# A nanobody against ribosomal protein uL22

The target was the bacterial large ribosomal subunit protein uL22.

Target sequence: MSSLSAKASIIRLRTSPQKLNLVAAVIRNMKVSEALVQLTFSPKRIAYDVKKCLQSAIANAENNMGLDIDSLIVSSATVGRSIVMKRFRARARGRGAKITKPFSNLYITVSEREER

Starting nanobody, numbered sequentially along the chain: QVQLVESGGGLVQAGGSLRLSCAASGFTSPIRQMAWYRQAPGKEREWVAAIYIGKGEIKYADSVKGRFTISRDNAKNTVYLQMNSLKPEDTAVYYCYVFARSGYWGQGTQVTVSA

Backbone model:
Amino acid sequence: MSSLSAKASIIRLRTSPQKLNLVAAVIRNMKVSEALVQLTFSPKRIAYDVKKCLQSAIANAENNMGLDIDSLIVSSATVGRSIVMKRFRARARGRGAKITKPFSNLYITVSEREER
Amino acid sequence: QVQLVESGGGLVQAGGSLRLSCAASGFTSPIRQMAWYRQAPGKEREWVAAIYIGKGEIKYADSVKGRFTISRDNAKNTVYLQMNSLKPEDTAVYYCYVFARSGYWGQGTQVTVSA
């Protein structure tokens, strides 16, 4: 027997995979109501984007899959690397610093909570 | 052991009505959700209607609002789907879904709506 799930993702978030994963790890396996609270009160800026992604997954679960929100947990919150090269505009006298700004993808799955 | 027994499917002309039922037995945890899904040939299974027992809420997919009614008999752990004004597009295998500690699916009952 398997429970139903719904997914959402956000691509090309302007943050490193390590920073994004720290927030994603906090919400893994939480009830979605508790995860929303944790993200709302998190001091980290990226938590806002994680919250938006989670809200999208919850909306898909409720509206498209007919799932009971009170039964949902964050069954998966995974992070993928998305690299975009960026150059600083200031080309100073023969030596410019090229900085790779990390971008990351976030994938959230919410599922009906199964008891163990 | 958990059992879901669906009944009430069949062949009906467009505009007709059918009533599906799904008897749930063998649950050791409180049932939190009872629902109906359907799957037409070559398509993905889609949600039709649900009862969220803790909240006392009932919800319908937009495609069936006003035509279908979900209900349940609390004493018998049985969920019903009254299908009125049936259209050929409603032709599908209809599945009962019950969620308690985990989700359980019935084996399905065929509903065929002829033009």
């Amino acid at each position: 027997m398997s429970s139903l799930s719904a997914k959402a993702s956000i691509i090309r978030l302007r943050t490193s995979p390590q920073k994004l994963n720290l927030v994603a790890a906090v919400i893994r396996n939480m009830k979605v109501s508790e995860a929303l609270v944790q993200l709302t009160f998190s001091p980290k800026r990226i938590a806002y984007d994680v919250k938006k992604c989670l809200q999208s997954a919850i909306a898909n679960a409720e509206n498209n899959m007919g799932l009971d929100i009170d039964s949902l947990i964050v069954s998966s919150a995974t992070v993928g690397r998305s690299i975009v090269m960026k150059r600083f505009r200031a080309r100073a006298r023969g030596r410019g610093a090229k900085i790779t700004k990390p971008f990351s993808n976030l994938y959230i799955t919410v599922s009906e909570r199964e008891e163990r | 052991q958990v059992q879901l027994v669906e009944s009430g499917g069949g062949l009906v002309q467009a505009g007709g009505s059918l009533r599906l039922s799904c008897a749930a037995s063998g649950f050791t945890s409180p049932i939190r959700q009872m629902a109906w899904y359907r799957q037409a040939p070559g398509k993905e299974r889609e949600w039709v209607a649900a009862i969220y027992i803790g909240k006392g809420e009932i919800k319908y997919a937009d495609s069936v609002k006003g035509r279908f009614t979900i209900s349940r008999d609390n004493a018998k752990n049985t969920v019903y789907l009254q299908m009125n004004s049936l259209k050929p597009e409603d032709t599908a295998v209809y599945y009962c879904y019950v969620f308690a500690r985990s989700g359980y699916w019935g084996q399905g009952t065929q509903v065929t709506v002829s033009a």

All structures and effects described here were computed rather than measured, and real binding may differ.

## Tyr52Asp

Our first candidate, Tyr52Asp in the nanobody's CDR2, was predicted to be deleterious. Neither it nor the starting design settled into a reliable pose, so there were no contacts to explain the difference. The starting sequence remained our working design.

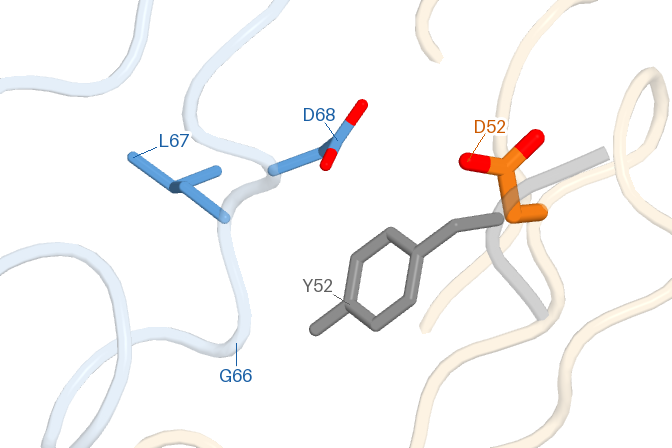
Tyr52Asp near the target's Gly66, Leu67 and Asp68, with the old side chain gray, the new one orange and target residues blue. Here and below, any dashes link polar atoms that lie close in one sampled model; the text follows the consensus of the predictions, so the two can differ.

## Phe99Tyr

With Phe99Tyr in CDR3, predicted binding was improved. A defined pose emerged, in which Tyr99 lay against the target's Ser71, Glu112 and Arg113 and hydrogen-bonded to the Arg113 backbone. Tyrosine differs from phenylalanine only by a hydroxyl, so that group plausibly gave the ring a polar anchor. This candidate became the working design.

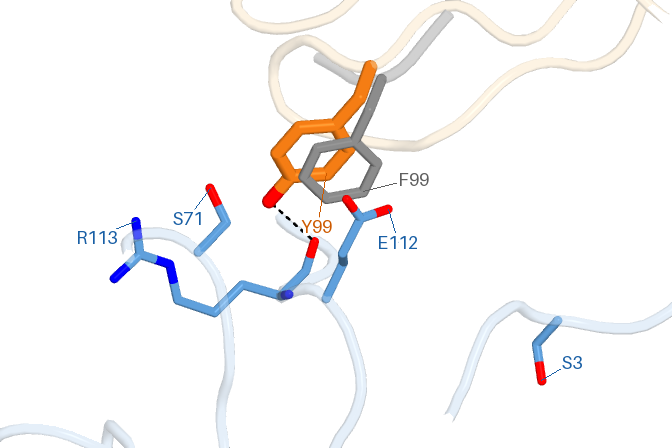
Phe99Tyr with the target's Ser3, Ser71, Glu112 and Arg113.

## Gly103Ala

Gly103Ala, also in CDR3, was predicted to be very harmful. The glycine had no consistent contact with the target, yet adding a methyl group left the placement of the nanobody uncertain. Perhaps the loop needed a backbone conformation that glycine adopts most easily. We kept the glycine.

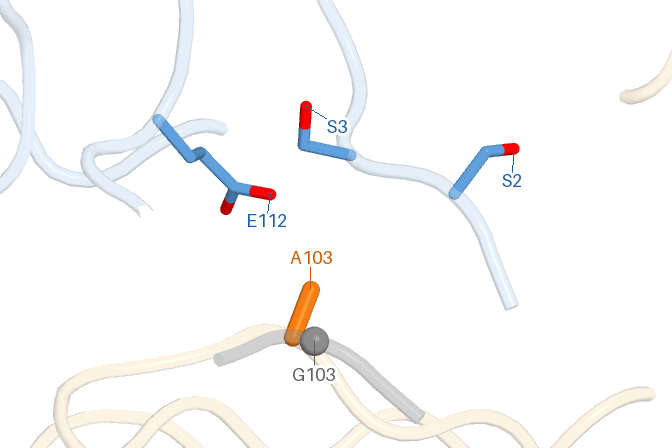
Gly103Ala with the target's Ser2, Ser3 and Glu112.

## Lys55Arg

In CDR2, Lys55Arg was predicted to strengthen binding. Both lysine and arginine formed salt bridges with the target's Asp68 and Asp70, while the nanobody's Tyr97 lost its packing against target Glu112. These contacts did not explain the gain, although arginine's broad guanidinium group may engage carboxylates better. Arg55 joined Tyr99 in the working design.

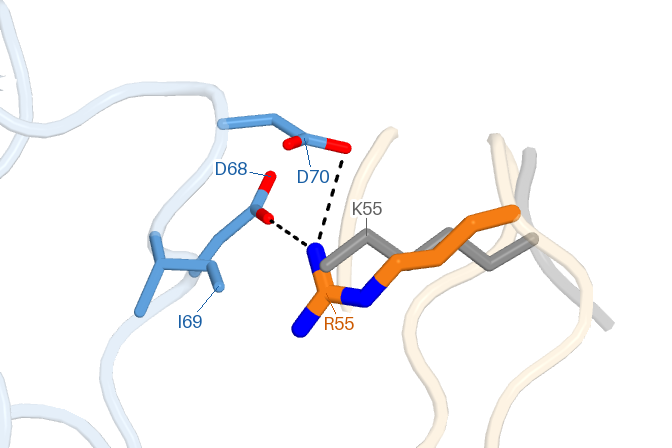
Lys55Arg with the target's Asp68, Ile69 and Asp70.

## Gly103Ala with Arg55 present

Tried on the updated working design, Gly103Ala was again predicted to be strongly deleterious. Here the glycine just grazed the target's Glu114, and with alanine no dependable pose remained. So faint a contact seemed a less likely explanation than loop shape or lack of room.

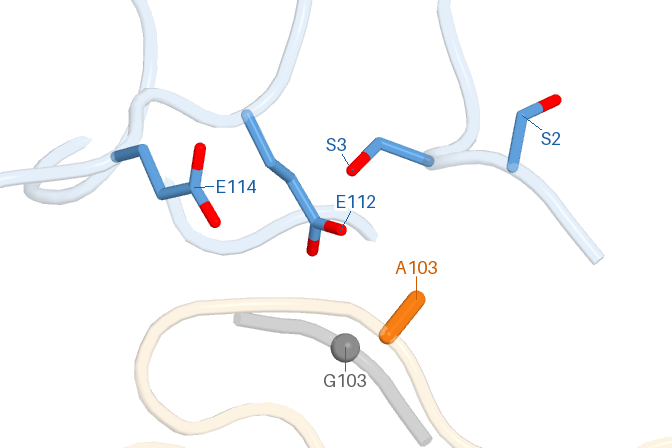
Gly103Ala with the target's Ser2, Ser3, Glu112 and Glu114.

## Tyr97Thr

Predicted binding was sharply reduced by Tyr97Thr in CDR3. The tyrosine had rested against the target's Leu4 and hydrogen-bonded to Glu112, whereas the threonine variant could not be placed with confidence. Threonine also has a hydroxyl, but probably holds it too close to the backbone to do the same job. Tyr97 stayed.

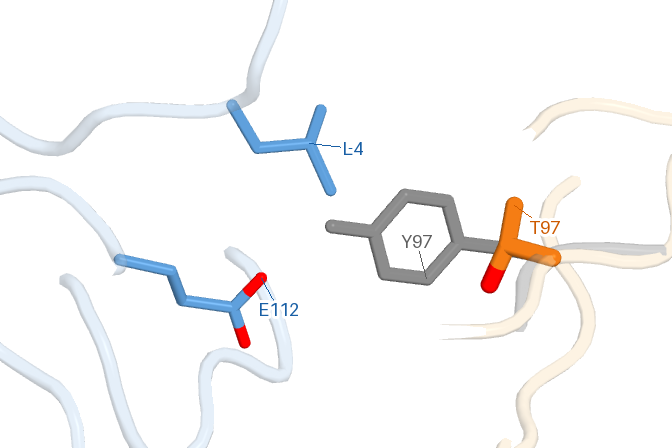
Tyr97Thr, laid onto the earlier design's pose, with the target's Leu4 and Glu112.

## Tyr99Asp

Tyr99Asp was predicted to weaken binding greatly. The tyrosine's contacts with target Ser71, Glu112 and Arg113 disappeared along with the defined pose. Aspartate removed the ring and would have put a negative charge near Glu112, and either could have contributed. We retained Tyr99.

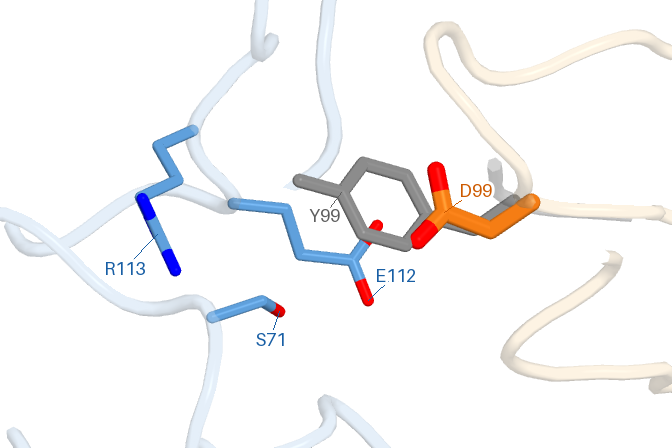
Tyr99Asp with the target's Ser71, Glu112 and Arg113.

## Arg32Lys

In CDR1, Arg32Lys was predicted to be neutral. Both side chains only brushed the target's Asp68 and Ser71, so one long, positive residue could apparently stand in for another at this edge of the interface. With nothing gained, the working design kept arginine.

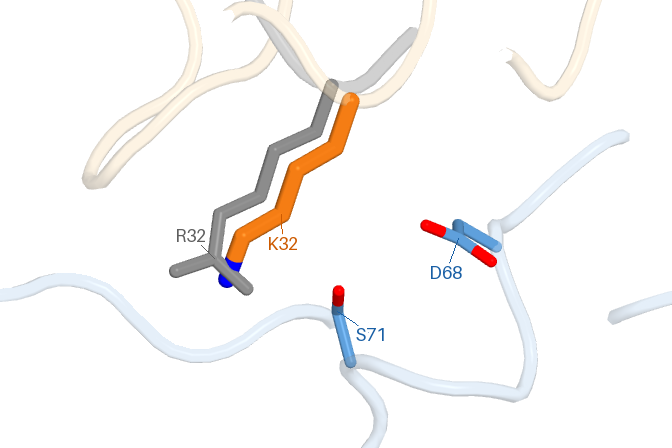
Arg32Lys with the target's Asp68 and Ser71.

## Tyr97Asn

The Tyr97Asn candidate was predicted to be highly deleterious. Asparagine hardly reached the target's Leu4 and lacked tyrosine's hydrogen bond to Glu112. Elsewhere, the nanobody's Lys59 lost contact with target Glu62, and its Ser102 lost hydrogen bonds to target Glu114 and the Glu115 backbone. As with threonine, a small polar residue seemed unable to replace the ring, and we set it aside.

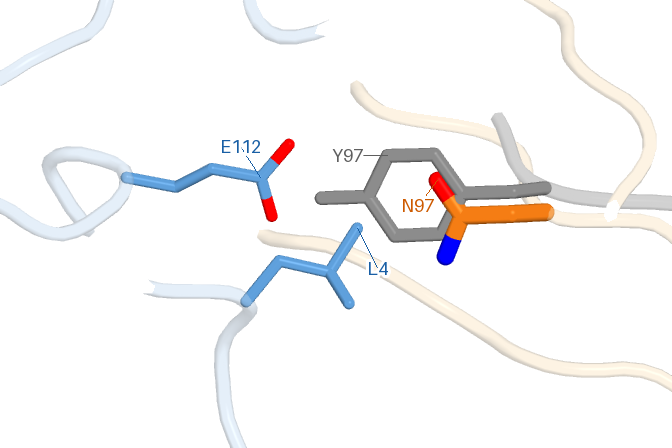
Tyr97Asn with the target's Leu4 and Glu112.

## Arg55Thr

Arg55Thr was predicted to do considerable harm. Arginine had paired with the target's Asp68 and Asp70, while the short, uncharged threonine left no reliable pose. Together with the lysine comparison, this suggested that the acidic loop called for both reach and positive charge. Arg55 remained.

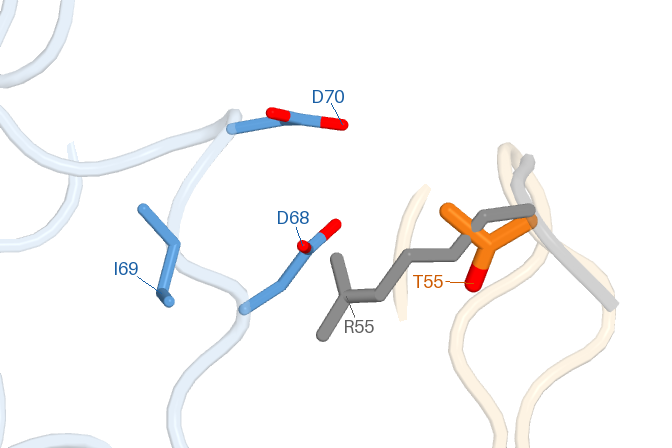
Arg55Thr with the target's Asp68, Ile69 and Asp70.

## Arg32Ile

With Arg32Ile, predicted binding was reduced. Isoleucine made the same marginal contacts with target Asp68 and Ser71 as arginine, so the contacts offered no explanation. Since lysine had been tolerated, a positive or flexible side chain may suit this polar spot better than a branched hydrophobic one. We did not adopt it.

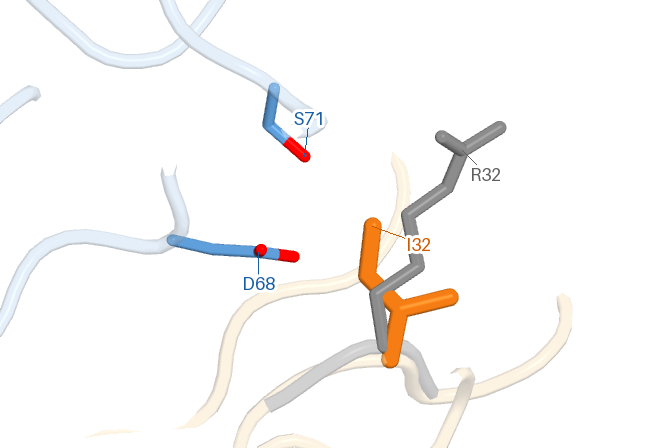
Arg32Ile with the target's Asp68 and Ser71.

## Tyr52Arg

Tyr52Arg was predicted to weaken binding substantially. Tyrosine had lain along the target's Gly66, Leu67 and Asp68 and hydrogen-bonded to the Gly66 backbone. Arginine kept only the Asp68 contact from that set, and formed salt bridges with Asp68 and Asp70.

Meanwhile, the nanobody's Arg55 lost its bridge to Asp68, suggesting that the arginines competed. Its Tyr99 also lost packing against target Arg113 and its Ser102 lost the bond to target Glu114, although its Tyr97 regained packing against target Glu112. Having seen either charge fare worse here, we inferred that the ring's fit mattered and kept Tyr52.

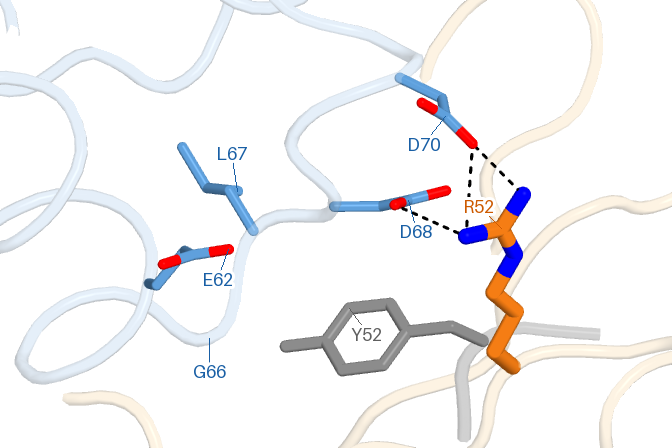
Tyr52Arg with the target's Glu62, Gly66, Leu67, Asp68 and Asp70.

## Gly103Asn

Gly103Asn, in CDR3, was predicted to be severely harmful. Glycine's faint contact with target Glu114 gave way to an uncertain pose. A polar side chain thus did no more to rescue this position than alanine, consistent with a need for glycine's small size or flexibility. Glycine stayed.

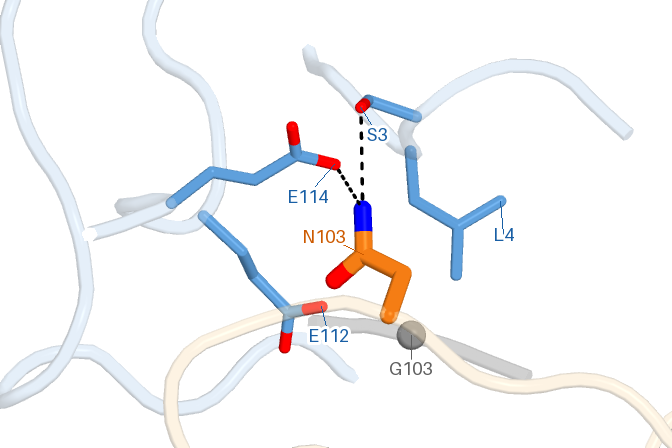
Gly103Asn with the target's Ser3, Leu4, Glu112 and Glu114.

## Gln33Arg

In CDR1, Gln33Arg was predicted to be beneficial. Arginine preserved glutamine's hydrogen bond to the target's Gly66 backbone, and added packing against Leu67 and a salt bridge with Glu112. The nanobody's Tyr97 also regained its packing against that glutamate.

There were losses too, as the nanobody's Tyr52, Arg55 and Lys59 gave up contacts with target Leu67, Asp70 and Glu62, respectively. Linking the target's loop to its Glu112 strand through one long, charged side chain presumably outweighed them. We carried Arg33 into the working design.

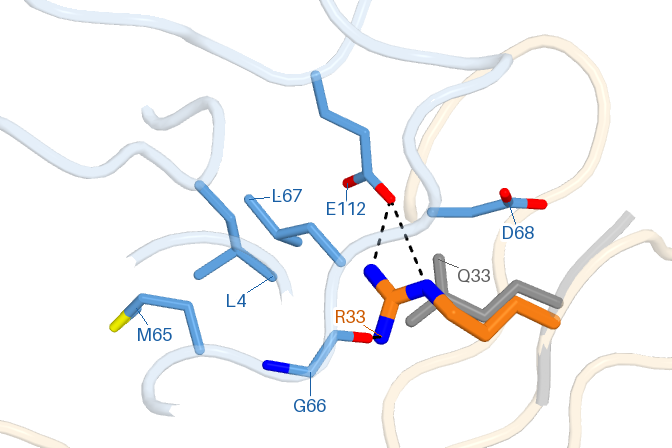
Gln33Arg with the target's Leu4, Met65, Gly66, Leu67, Asp68 and Glu112.

## Ser29Tyr

Predicted binding was essentially unchanged by Ser29Tyr in CDR1. Neither residue made lasting contact with the target, so the added ring apparently had nothing to engage. The working design kept serine.

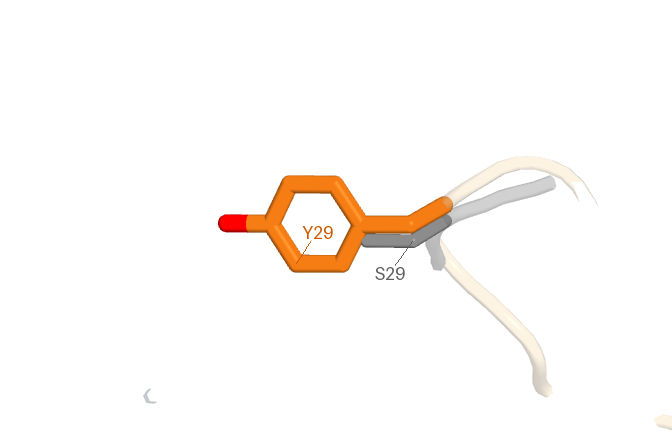
Ser29Tyr, with no target residue close enough to be drawn.

## Arg33Thr

Arg33Thr was predicted to be markedly deleterious. Arginine's contacts with target Gly66, Leu67 and Glu112 vanished, and threonine merely grazed Asp68. The nanobody's Tyr37 also lost packing against target Met65. Its Tyr52 recovered contact with target Leu67 and its Lys59 formed a salt bridge with target Glu62, but these did not compensate. Threonine was probably too short even for the bond glutamine had made, and we kept Arg33.

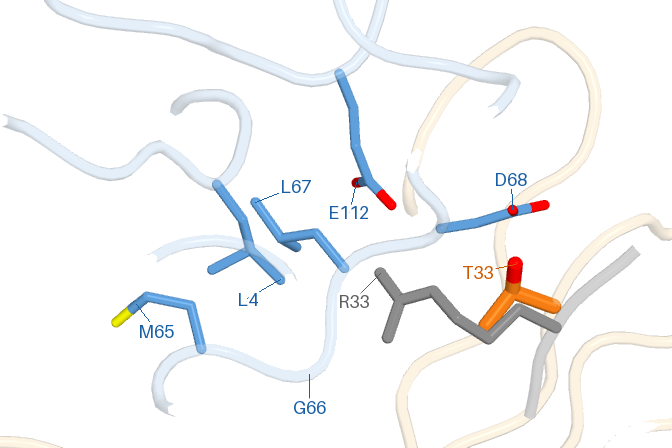
Arg33Thr with the target's Leu4, Met65, Gly66, Leu67, Asp68 and Glu112.

## Ser102Asp

Ser102Asp in CDR3 was predicted to weaken binding. Serine had hydrogen-bonded to the target's Glu114 and the Glu115 backbone, whereas aspartate only skimmed Met1, plausibly repelled by those glutamates. The nanobody's Tyr37, Tyr97 and Tyr99 lost packing against target Met65, Glu112 and Ser71, respectively, although its Lys59 gained a salt bridge with target Glu62. Serine was retained.

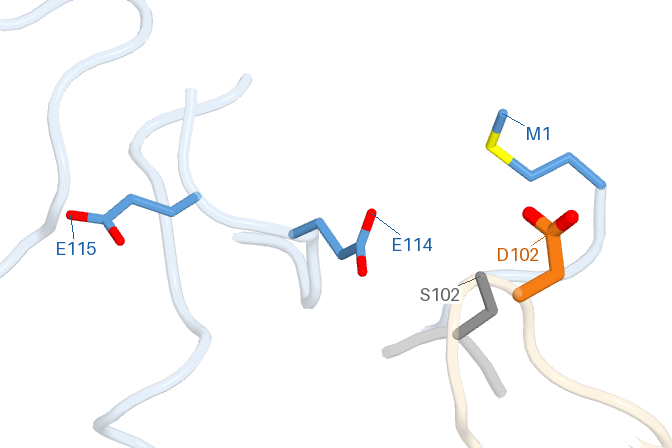
Ser102Asp with the target's Met1, Glu114 and Glu115.

## What the predictions favored

The best design overall carried Gln33Arg/Lys55Arg/Phe99Tyr. Its predicted binding was greatly improved over the start, with moderate confidence in the modelled interface.

Final nanobody: QVQLVESGGGLVQAGGSLRLSCAASGFTSPIRRMAWYRQAPGKEREWVAAIYIGRGEIKYADSVKGRFTISRDNAKNTVYLQMNSLKPEDTAVYYCYVYARSGYWGQGTQVTVSA

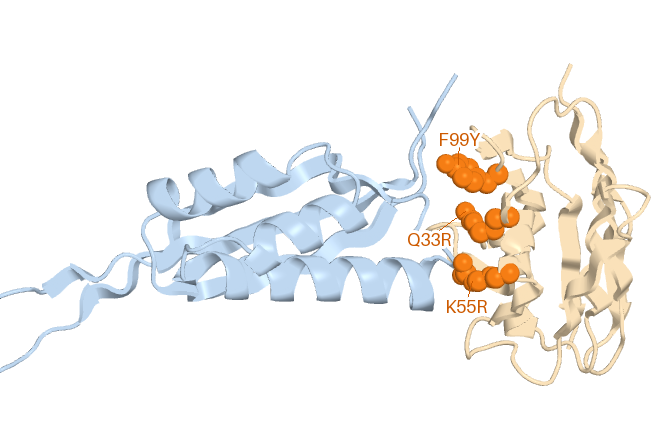
The whole final complex, with the target pale blue, the nanobody pale orange and side chains that differ from the start as orange spheres.

Against this largely acidic site, the predictions favored long, positive side chains at particular positions. The nanobody's Arg33 reached target Glu112 while holding the Gly66 backbone, and its Arg55 paired with target Asp68. Its Arg101, never varied, formed a salt bridge with target Glu115.

They also favored tyrosines, which combine packing with hydrogen bonding: nanobody Tyr52 along target Gly66 and Asp68, Tyr97 against target Leu4 and Glu112, and Tyr99 beside target Ser71, Glu112 and Arg113. The untested framework residues Tyr37, Trp47 and Trp105 added aromatic contacts with the target's Leu4 and its stretch from Asn63 to Gly66.

In CDR3, a small neutral hydrogen-bonding residue suited position 102, and glycine suited 103. Nanobody position 29 seemed indifferent, while 32 accepted lysine or arginine, although Arg32 ended up near the like charge of target Arg113.

The predictions argued against aspartate at nanobody positions 52, 99 and 102, short side chains at 33, 55 and 97, isoleucine at 32, and trading the Tyr52 ring for another positive charge.